Designing a minibinder for a Methanopyrus kandleri CBS-domain-containing protein

The target is a CBS-domain-containing protein from Methanopyrus kandleri: MPERLYVRDYMVVGVAQVRMTDTVRDAVREMARAGVHGLAVVGLDGELVGVLEEEHIMDLVVERRGDWADILETPVEKVMNPEPAIV

The starting binder is: MSPEEKKIRKRLIRELKELYEEAKELKEEVEESGIDREIKEELVDELAIILHTLQMLYNFFMRNEGPGEVIEKYIKFLRRDLKEVEEIFRAN

A model of the two together, with the target as the first chain:
Amino acid sequence: MPERLYVRDYMVVGVAQVRMTDTVRDAVREMARAGVHGLAVVGLDGELVGVLEEEHIMDLVVERRGDWADILETPVEKVMNPEPAIV
Amino acid sequence: MSPEEKKIRKRLIRELKELYEEAKELKEEVEESGIDREIKEELVDELAIILHTLQMLYNFFMRNEGPGEVIEKYIKFLRRDLKEVEEIFRAN
């Protein structure tokens, strides 16, 4: 059978999430708290607007010439994948 | 990867592991301390961020053989962050 694109457990009860207006710092904190490597990103009304994975953060780390503090203060919406998983 | 680059990479991975253990030990010490609860929570929060970031760096470079210059740069940033947390802890 063909494999389906998964909605990761981000949308299930207990799935870790952050708001699009939160920072990478907030996201790393939530990943650490929940023991996860990716987060659902929600908008102002709680709607899914994207997915933030550690790889997205590491892409910034590799590209950025600035320090870690600048990366930490970057809004999640600027780093996330805005194409949410198929529901 | 050249033999010299392999040596540098191994050293940097070891430094990541050592820094992780240092941060973990400081976090345990802060958690067990009698300092003000609000300060303790803030320091533990910062240490959790440092620890998770070290884990992300380690995992990334173990999988992708990323450039050692990037690893070295972020080890320096995180060592500064850890030292700052420790200084705040000792002052309280």
């Amino acid at each position: 059978m063909p494999e389906r694109l998964y909605v990761r457990d981000y949308m299930v009860v207990g799935v870790a999430q952050v708001r699009m207006t939160d920072t990478v710092r907030d996201a790393v904190r939530e990943m650490a708290r929940a023991g996860v490597h990716g987060l659902a990103v929600v908008g102002l009304d709680g709607e899914l607007v994207g997915v933030l994975e550690e790889e997205h953060i590491m892409d910034l780390v590799v590209e950025r010439r600035g320090d870690w503090a600048d990366i930490l203060e970057t809004p999640v919406e600027k780093v996330m994948n805005p194409e949410p998983a198929i529901v | 990867m050249s033999p010299e680059e392999k040596k540098i990479r191994k050293r940097l991975i070891r430094e990541l592991k050592e820094l992780y253990e240092e941060a973990k030990e400081l976090k345990e010490e802060v958690e067990e301390s009698g300092i003000d609860r609000e300060i303790k929570e803030e320091l533990v929060d910062e240490l959790a961020i440092i620890l998770h970031t070290l884990q992300m760096l380690y995992n990334f470079f173990m999988r992708n053989e990323g450039p050692g210059e990037v690893i070295e740069k972020y080890i320096k940033f995180l060592r500064r962050d850890l030292k700052e947390v420790e200084e705040i802890f000792r002052a309280n």

All structures and binding outcomes here are computed predictions, not measurements.

1. If you try p.Ala48Val and p.Ile49Ala in the binder's second helix, what do you anticipate for binding? A steep predicted decline. Ala48 only grazes target Ala32, but Ile49 rests against target Val28 and Arg29. Shortening it may remove hydrophobic support, though the variant has no reliable placement to inspect. The start remains the working design.

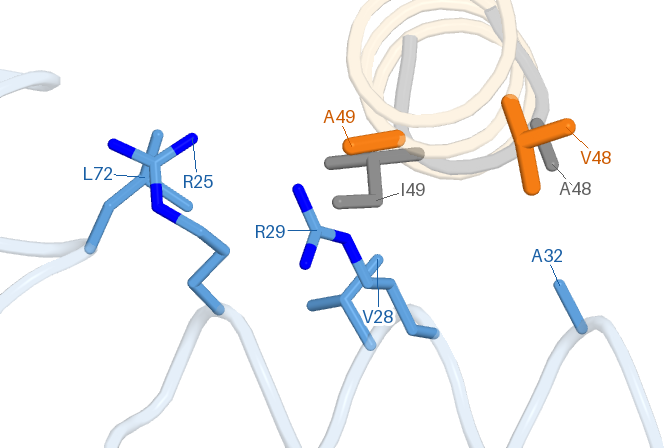
Substitutions p.Ile49Ala and p.Ala48Val near target Val28, Arg29 and Ala32, with old side chains gray, new ones orange and target residues blue. The close-ups each come from a single predicted structure, whose polar contacts are dashed; only those that persist from model to model count as bonds in the text.

2. Is the variant with p.Tyr74Gln and p.Phe77Tyr, in the third helix, a stronger binder? No, it is predicted to be equivalent, and is set aside. Gln74 gives up Tyr74's contact with target Ile71 but hydrogen-bonds to the target's Gly66 backbone, as binder Lys73 stops doing so. Tyr77 keeps target Trp68 and loses Asp67. The gains and losses may cancel.

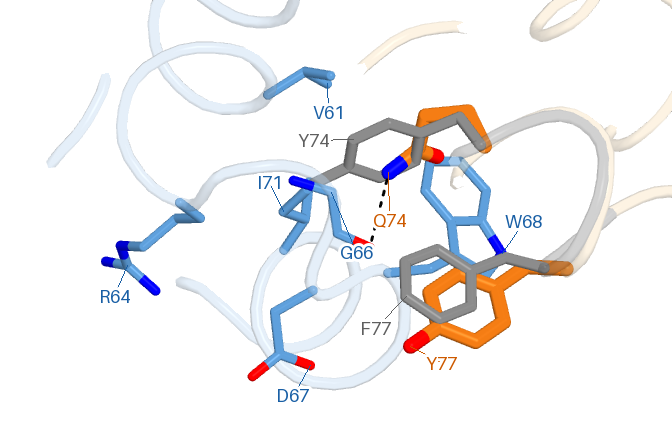
Substitutions p.Tyr74Gln and p.Phe77Tyr beside target Val61, Gly66, Asp67 and Trp68.

3. Keep or toss p.Ala48Val, p.Met56Phe, p.Val70Met and p.Tyr74Phe? Toss; predicted binding worsens sharply. Flexible Met56 fits against target Glu54 and Ile57, where a rigid ring might crowd, while Val70 and Tyr74 both cover target Val61. With no dependable model of this complex, no single substitution can be blamed.

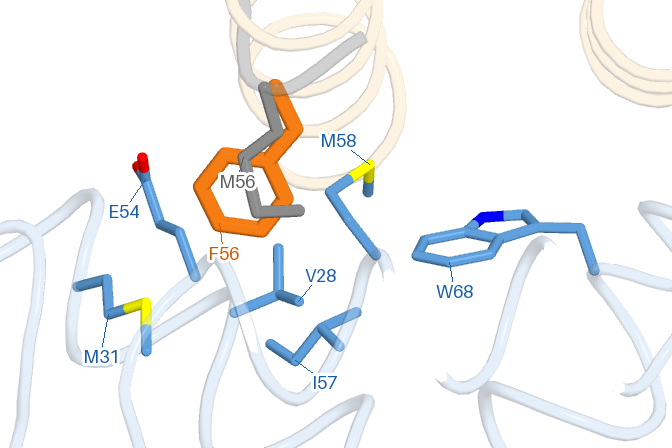
Substitution p.Met56Phe near target Glu54, Ile57 and Trp68.

4. What would you expect from p.Thr53Ala, p.Leu57Lys, p.Phe77Leu and p.Leu78Ile? A large fall in predicted binding, with no credible docking. Thr53 and Phe77 lie against target Trp68, which Leu78 brushes, and Leu57 meets target Met58. Shrinking two tryptophan partners while putting a charge beside methionine plausibly undermines this hydrophobic patch.

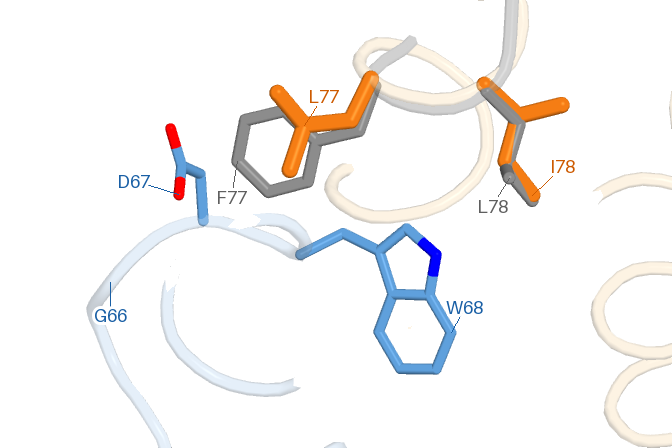
Substitutions p.Phe77Leu and p.Leu78Ile, overlaid on the earlier design's pose, near target Asp67 and Trp68.

5. Do p.Ala48Ile, p.Lys73Glu, p.Tyr74Gln and p.Phe77Tyr make a stronger binder? Yes, stronger in the prediction, and all four enter the working design. Glu73 replaces lysine's backbone hydrogen bonds with a salt bridge to target Arg65. Gln74 bonds to the target's Gly66 backbone, and Tyr77 lies over Gly66 and Asp67 in the same loop. Since those two substitutions were neutral in step 2, the difference involves Glu73 or Ile48. The charge pairing is the likelier reason, as Ile48 still only skims target Ala32.

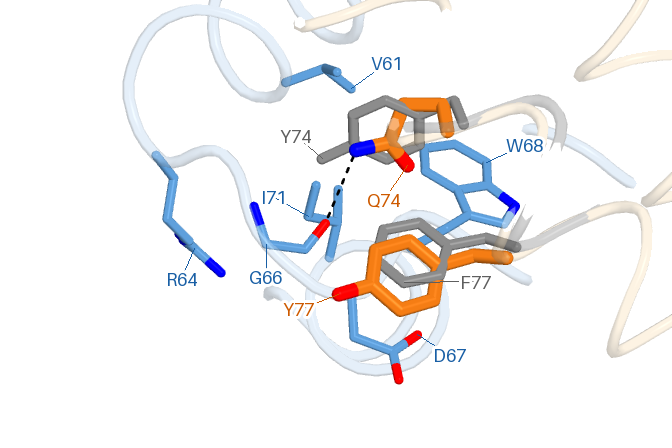
Substitutions p.Tyr74Gln and p.Phe77Tyr near target Val61, Gly66 and Asp67.

6. Should we keep p.Asp45Pro, p.Thr53Ala, p.Gln74Leu and p.Arg80Leu? No; modelled binding worsens. Binder Asp45 and Arg80 had formed salt bridges with target Arg29 and Asp67, and Thr53 and Gln74 had hydrogen-bonded to target Trp68 and Gly66. The nonpolar replacements sustain none of these links, and Leu74's added contact with the tryptophan apparently cannot compensate.

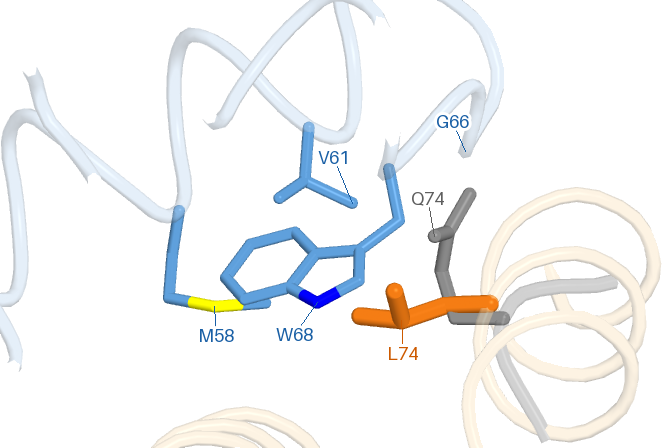
Substitution p.Gln74Leu beside target Val61, Gly66 and Trp68.

7. If you try p.Glu46Ala, p.Leu57Gln, p.Phe60Tyr and p.Tyr77Arg, what happens? Predicted binding drops heavily. Ala46 loses the salt bridge to target Arg25, and polar Gln57 now faces the greasy target Met58. Tyr60 adds a hydrogen bond to target Asp59 and Arg77 pairs with target Asp67, but the bridges from binder Glu73 and Arg80 disappear. The new polar links seem a poor exchange.

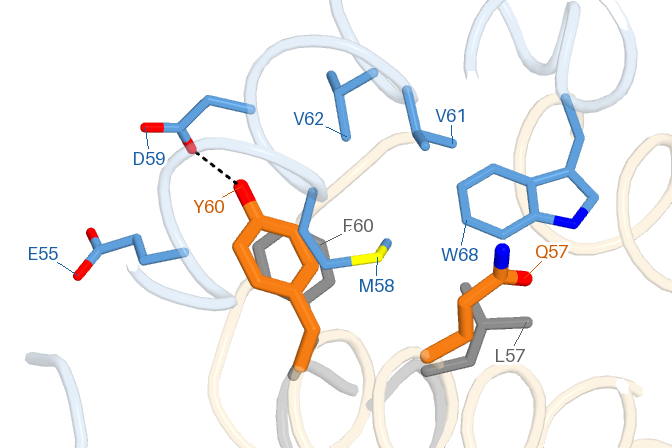
Substitutions p.Phe60Tyr and p.Leu57Gln near target Met58, Asp59 and Val62.

8. Is the variant with p.Glu46Leu and p.Leu78Ile stronger than the working design? No, the two are computed to be equivalent, so nothing changes. Leu46 makes only glancing contact with target Arg25, and Ile78 draws back from target Trp68. Neither the Glu46 salt bridge nor Leu78's close packing appears indispensable.

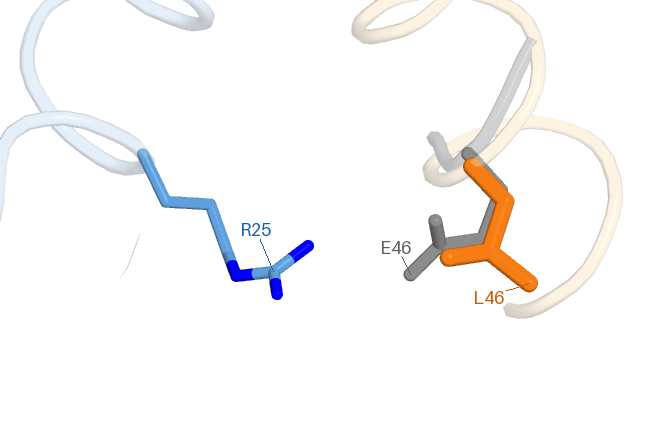
Substitution p.Glu46Leu beside target Arg25.

9. Keep or toss p.Glu46Asp, p.Phe60Arg, p.Glu69Ile and p.Tyr77His? Toss; binding is predicted to be much weaker. The shorter Asp46 misses target Arg25, Ile69 cannot pair with target Arg65 as glutamate did, and His77 loses target Gly66. Arg60 bridges to target Glu55 and Asp59 but abandons Val62. Exposed salt bridges compete with water and may not repay lost packing.

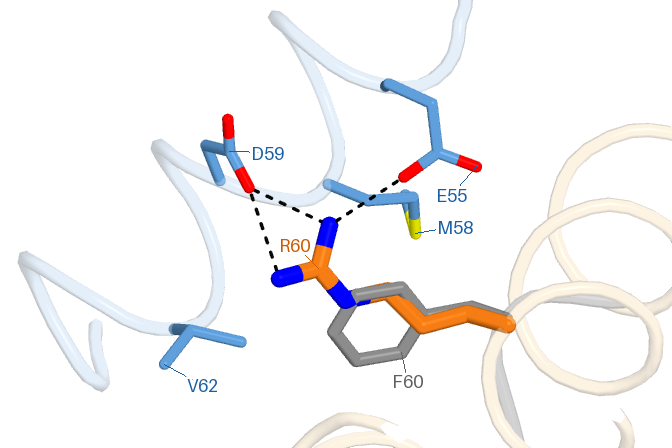
Substitution p.Phe60Arg among target Glu55, Met58, Asp59 and Val62.

10. What do you anticipate from p.Thr53Ile and p.Gln74His? A decline in predicted binding. Ile53 trades threonine's hydrogen bond to target Trp68 for contact with target Leu72. His74 bonds to target Trp68 and the Val61 backbone instead of Gly66, and binder Val70 leaves target Val62. These exchanges do not clearly explain the loss.

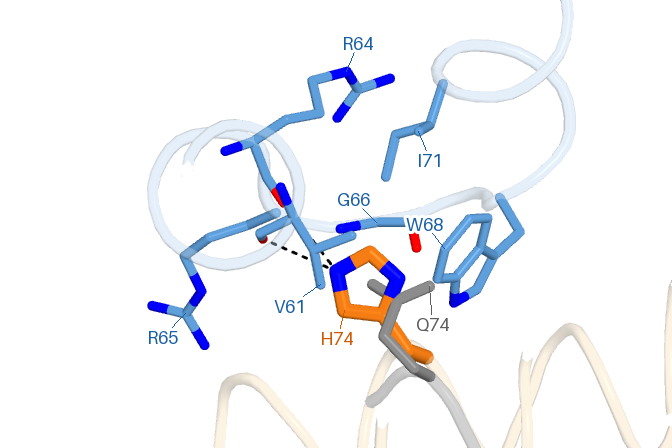
Substitution p.Gln74His near target Val61, Gly66 and Trp68.

11. Do p.Gln74Tyr and p.Arg80Asn give a stronger binder? No, a far weaker one by prediction. Restored Tyr74 touches more of the target than glutamine does, including Trp68 and Ile71, and bonds to the Val61 and Gly66 backbone. Neutral Asn80, however, forfeits the salt bridge to target Asp67. That may be the cost, though the tyrosine may also suit its new neighbors poorly.

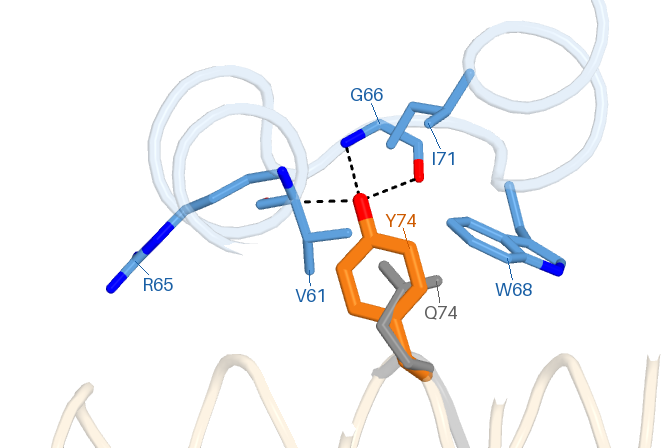
Substitution p.Gln74Tyr among target Val61, Arg65, Gly66, Trp68 and Ile71.

12. Are p.Thr53Ile, p.Phe60Tyr, p.Val70Asp and p.Asp81Leu worth keeping? Predicted binding is about the same either way, and the working design stays. Ile53 again reaches target Leu72, and binder Gln74 takes over hydrogen bonding to target Trp68, perhaps covering for the threonine. Tyr60 and Asp70 both lose target Val62, while Leu81 makes no lasting contact. Even the Glu73 salt bridge goes without a net penalty.

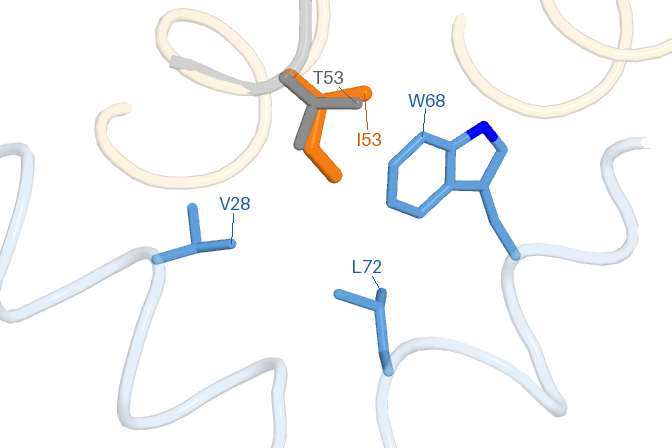
Substitution p.Thr53Ile near target Val28, Trp68 and Leu72.

13. If you try p.Phe60Val, p.Glu73Lys, p.Gln74Met and p.Tyr77Arg, how does binding respond? Essentially no change is predicted, and none is adopted. Val60 retains target Met58, Lys73 swaps the salt bridge for a bond to the target's Arg65 backbone, and Arg77 shifts to target Ala69. Met74 loses glutamine's hydrogen bond but nestles against target Val61, Gly66 and Trp68. This loop seems to accept more than one arrangement.

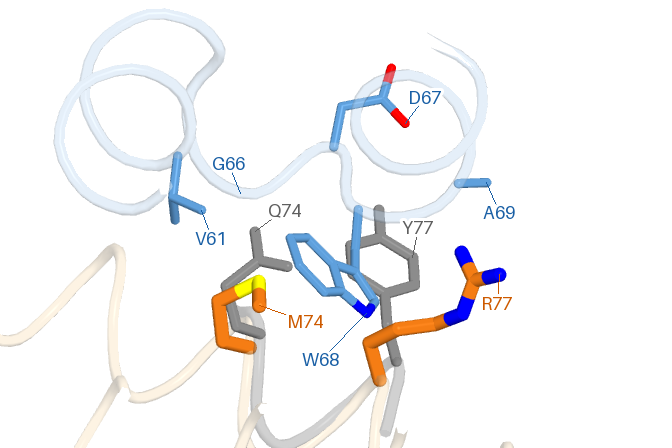
Substitutions p.Gln74Met and p.Tyr77Arg near target Val61, Gly66, Trp68 and Ala69.

14. Is the variant with p.Glu46Trp, p.Ile49Glu, p.Leu57Val and p.Phe60Gly stronger? No, it is predicted to be far weaker and finds no trustworthy position. Besides removing the bridge to target Arg25, it puts a charge where Ile49 meets target Leu72 and shrinks two partners of target Met58. Glycine may also loosen the binder's second helix.

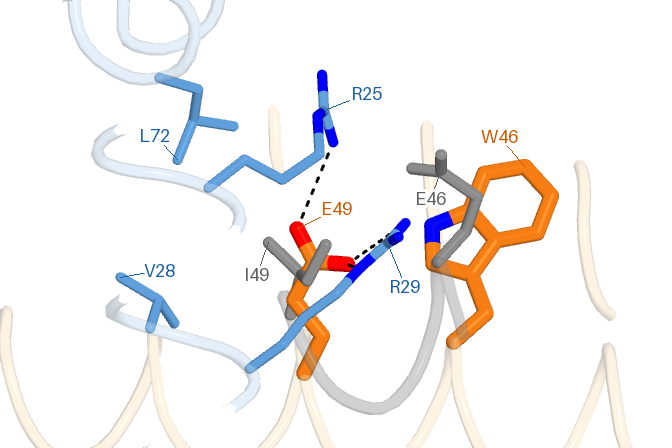
Substitutions p.Ile49Glu and p.Glu46Trp near target Arg25 and Leu72.

15. Keep or toss p.Phe60Arg and p.Arg80Ser? Toss; computed binding worsens. Arg60 again trades target Val62 for salt bridges to Glu55 and Asp59, while Ser80 loses target Asp67. Both positions have changed in earlier declines, so either could be responsible.

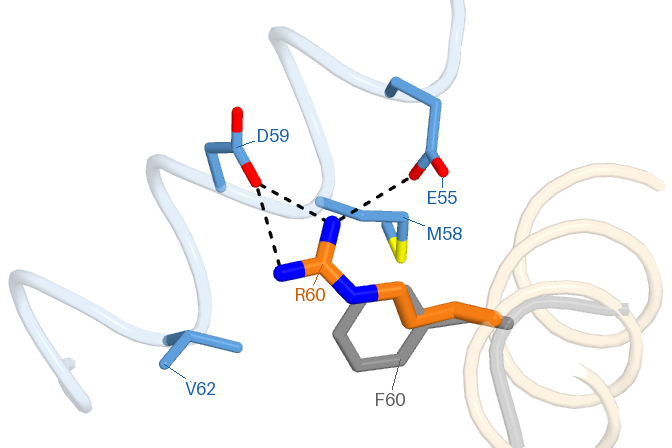
Substitution p.Phe60Arg beside target Glu55, Met58, Asp59 and Val62.

16. What would you expect from p.Glu41Asp and p.Pro67Tyr? An improvement in predicted binding, and both join the working design. Position 41, in the second helix, has no stable target contact before or after. In the loop preceding the third helix, Pro67 has none either, but Tyr67 reaches target Val62 as binder Val70 leaves it. A ring covering that hydrophobic side chain may help, though neither substitution is tested alone.

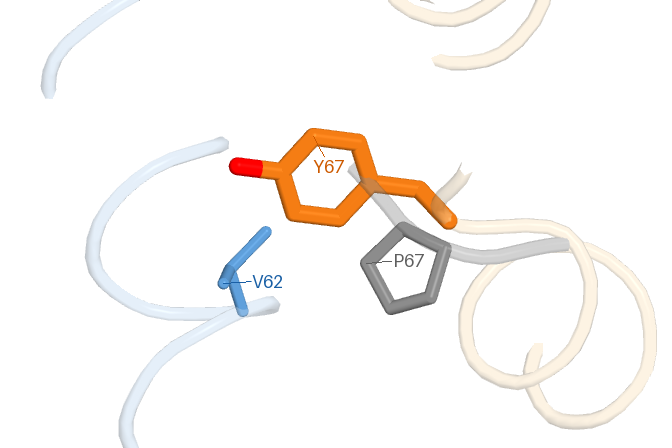
Substitution p.Pro67Tyr beside target Val62.

17. Do p.Glu46Asp, p.Glu73Gln, p.Gln74Lys and p.Arg80Gln strengthen binding? No, the prediction is much weaker. Salt bridges to target Arg25, Arg65 and Asp67 all vanish, and Lys74 keeps target Val61 but not the bond to Gly66. Binder Thr53 also stops bonding to target Trp68. Polar losses that are tolerable in other settings probably add up here.

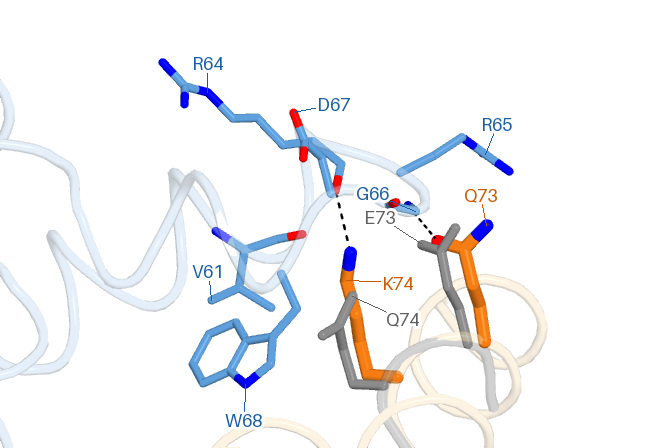
Substitutions p.Gln74Lys and p.Glu73Gln near target Val61, Arg65 and Gly66.

18. Keep or toss p.Phe60Trp and p.Tyr67Ala? Either; predicted binding hardly moves, so the working design stands. Trp60 covers target Met58 and Val62 as phenylalanine does, while Ala67 loses Val62. The larger ring may compensate, or Tyr67 may matter less than step 16 suggests.

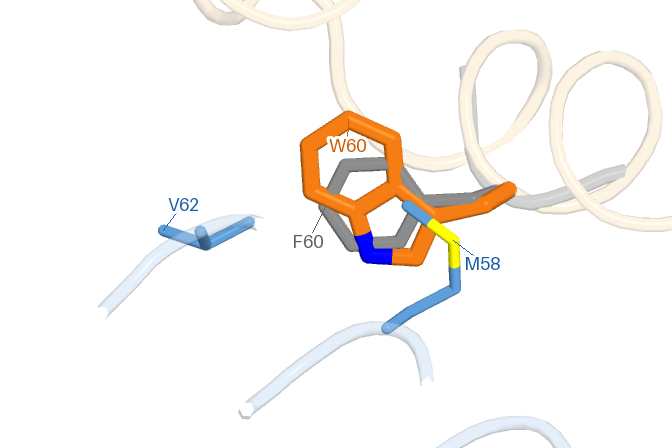
Substitution p.Phe60Trp against target Met58 and Val62.

The best design comes from step 16 and carries p.Glu41Asp, p.Ala48Ile, p.Pro67Tyr, p.Lys73Glu, p.Tyr74Gln and p.Phe77Tyr. It has a confidently modelled interface and is predicted to bind far better than the start: MSPEEKKIRKRLIRELKELYEEAKELKEEVEESGIDREIKDELVDELIIILHTLQMLYNFFMRNEGYGEVIEEQIKYLRRDLKEVEEIFRAN

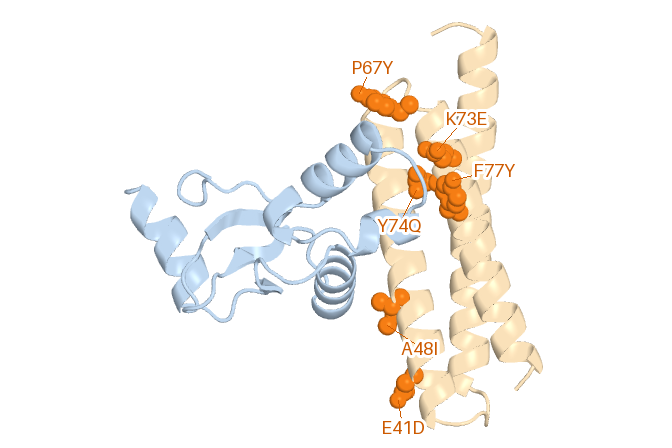
The final complex, with the target pale blue, the binder pale orange and side chains that differ from the start as orange spheres.

So what does this target want? The predictions favor a hydrophobic face on the binder's second helix: Ile49 against target Leu72, Met56 against Ile57 and Trp68, Leu57 against Met58, and a nonpolar or aromatic residue at 60 over Met58 and Val62. Position 53 takes threonine, or in one setting isoleucine, beside target Trp68. Binder His52 contacts target Val28, Met31, Ala32 and Glu54 but is never varied.

Around that face, they favor complementary polar groups: Asp45 for target Arg29, Glu73 for Arg65, Gln74 for the Gly66 backbone and Arg80 for Asp67, with Tyr77 lying over the target's loop. Positions 73, 74 and 77 allow alternatives in combination, and 46 accepts leucine as well as glutamate. Every variant that replaces Ile49, Leu57 or Arg80, or puts arginine at 60, is predicted to bind worse. Those substitutions always come with others, but they are the ones to avoid, along with shedding several salt bridges at once.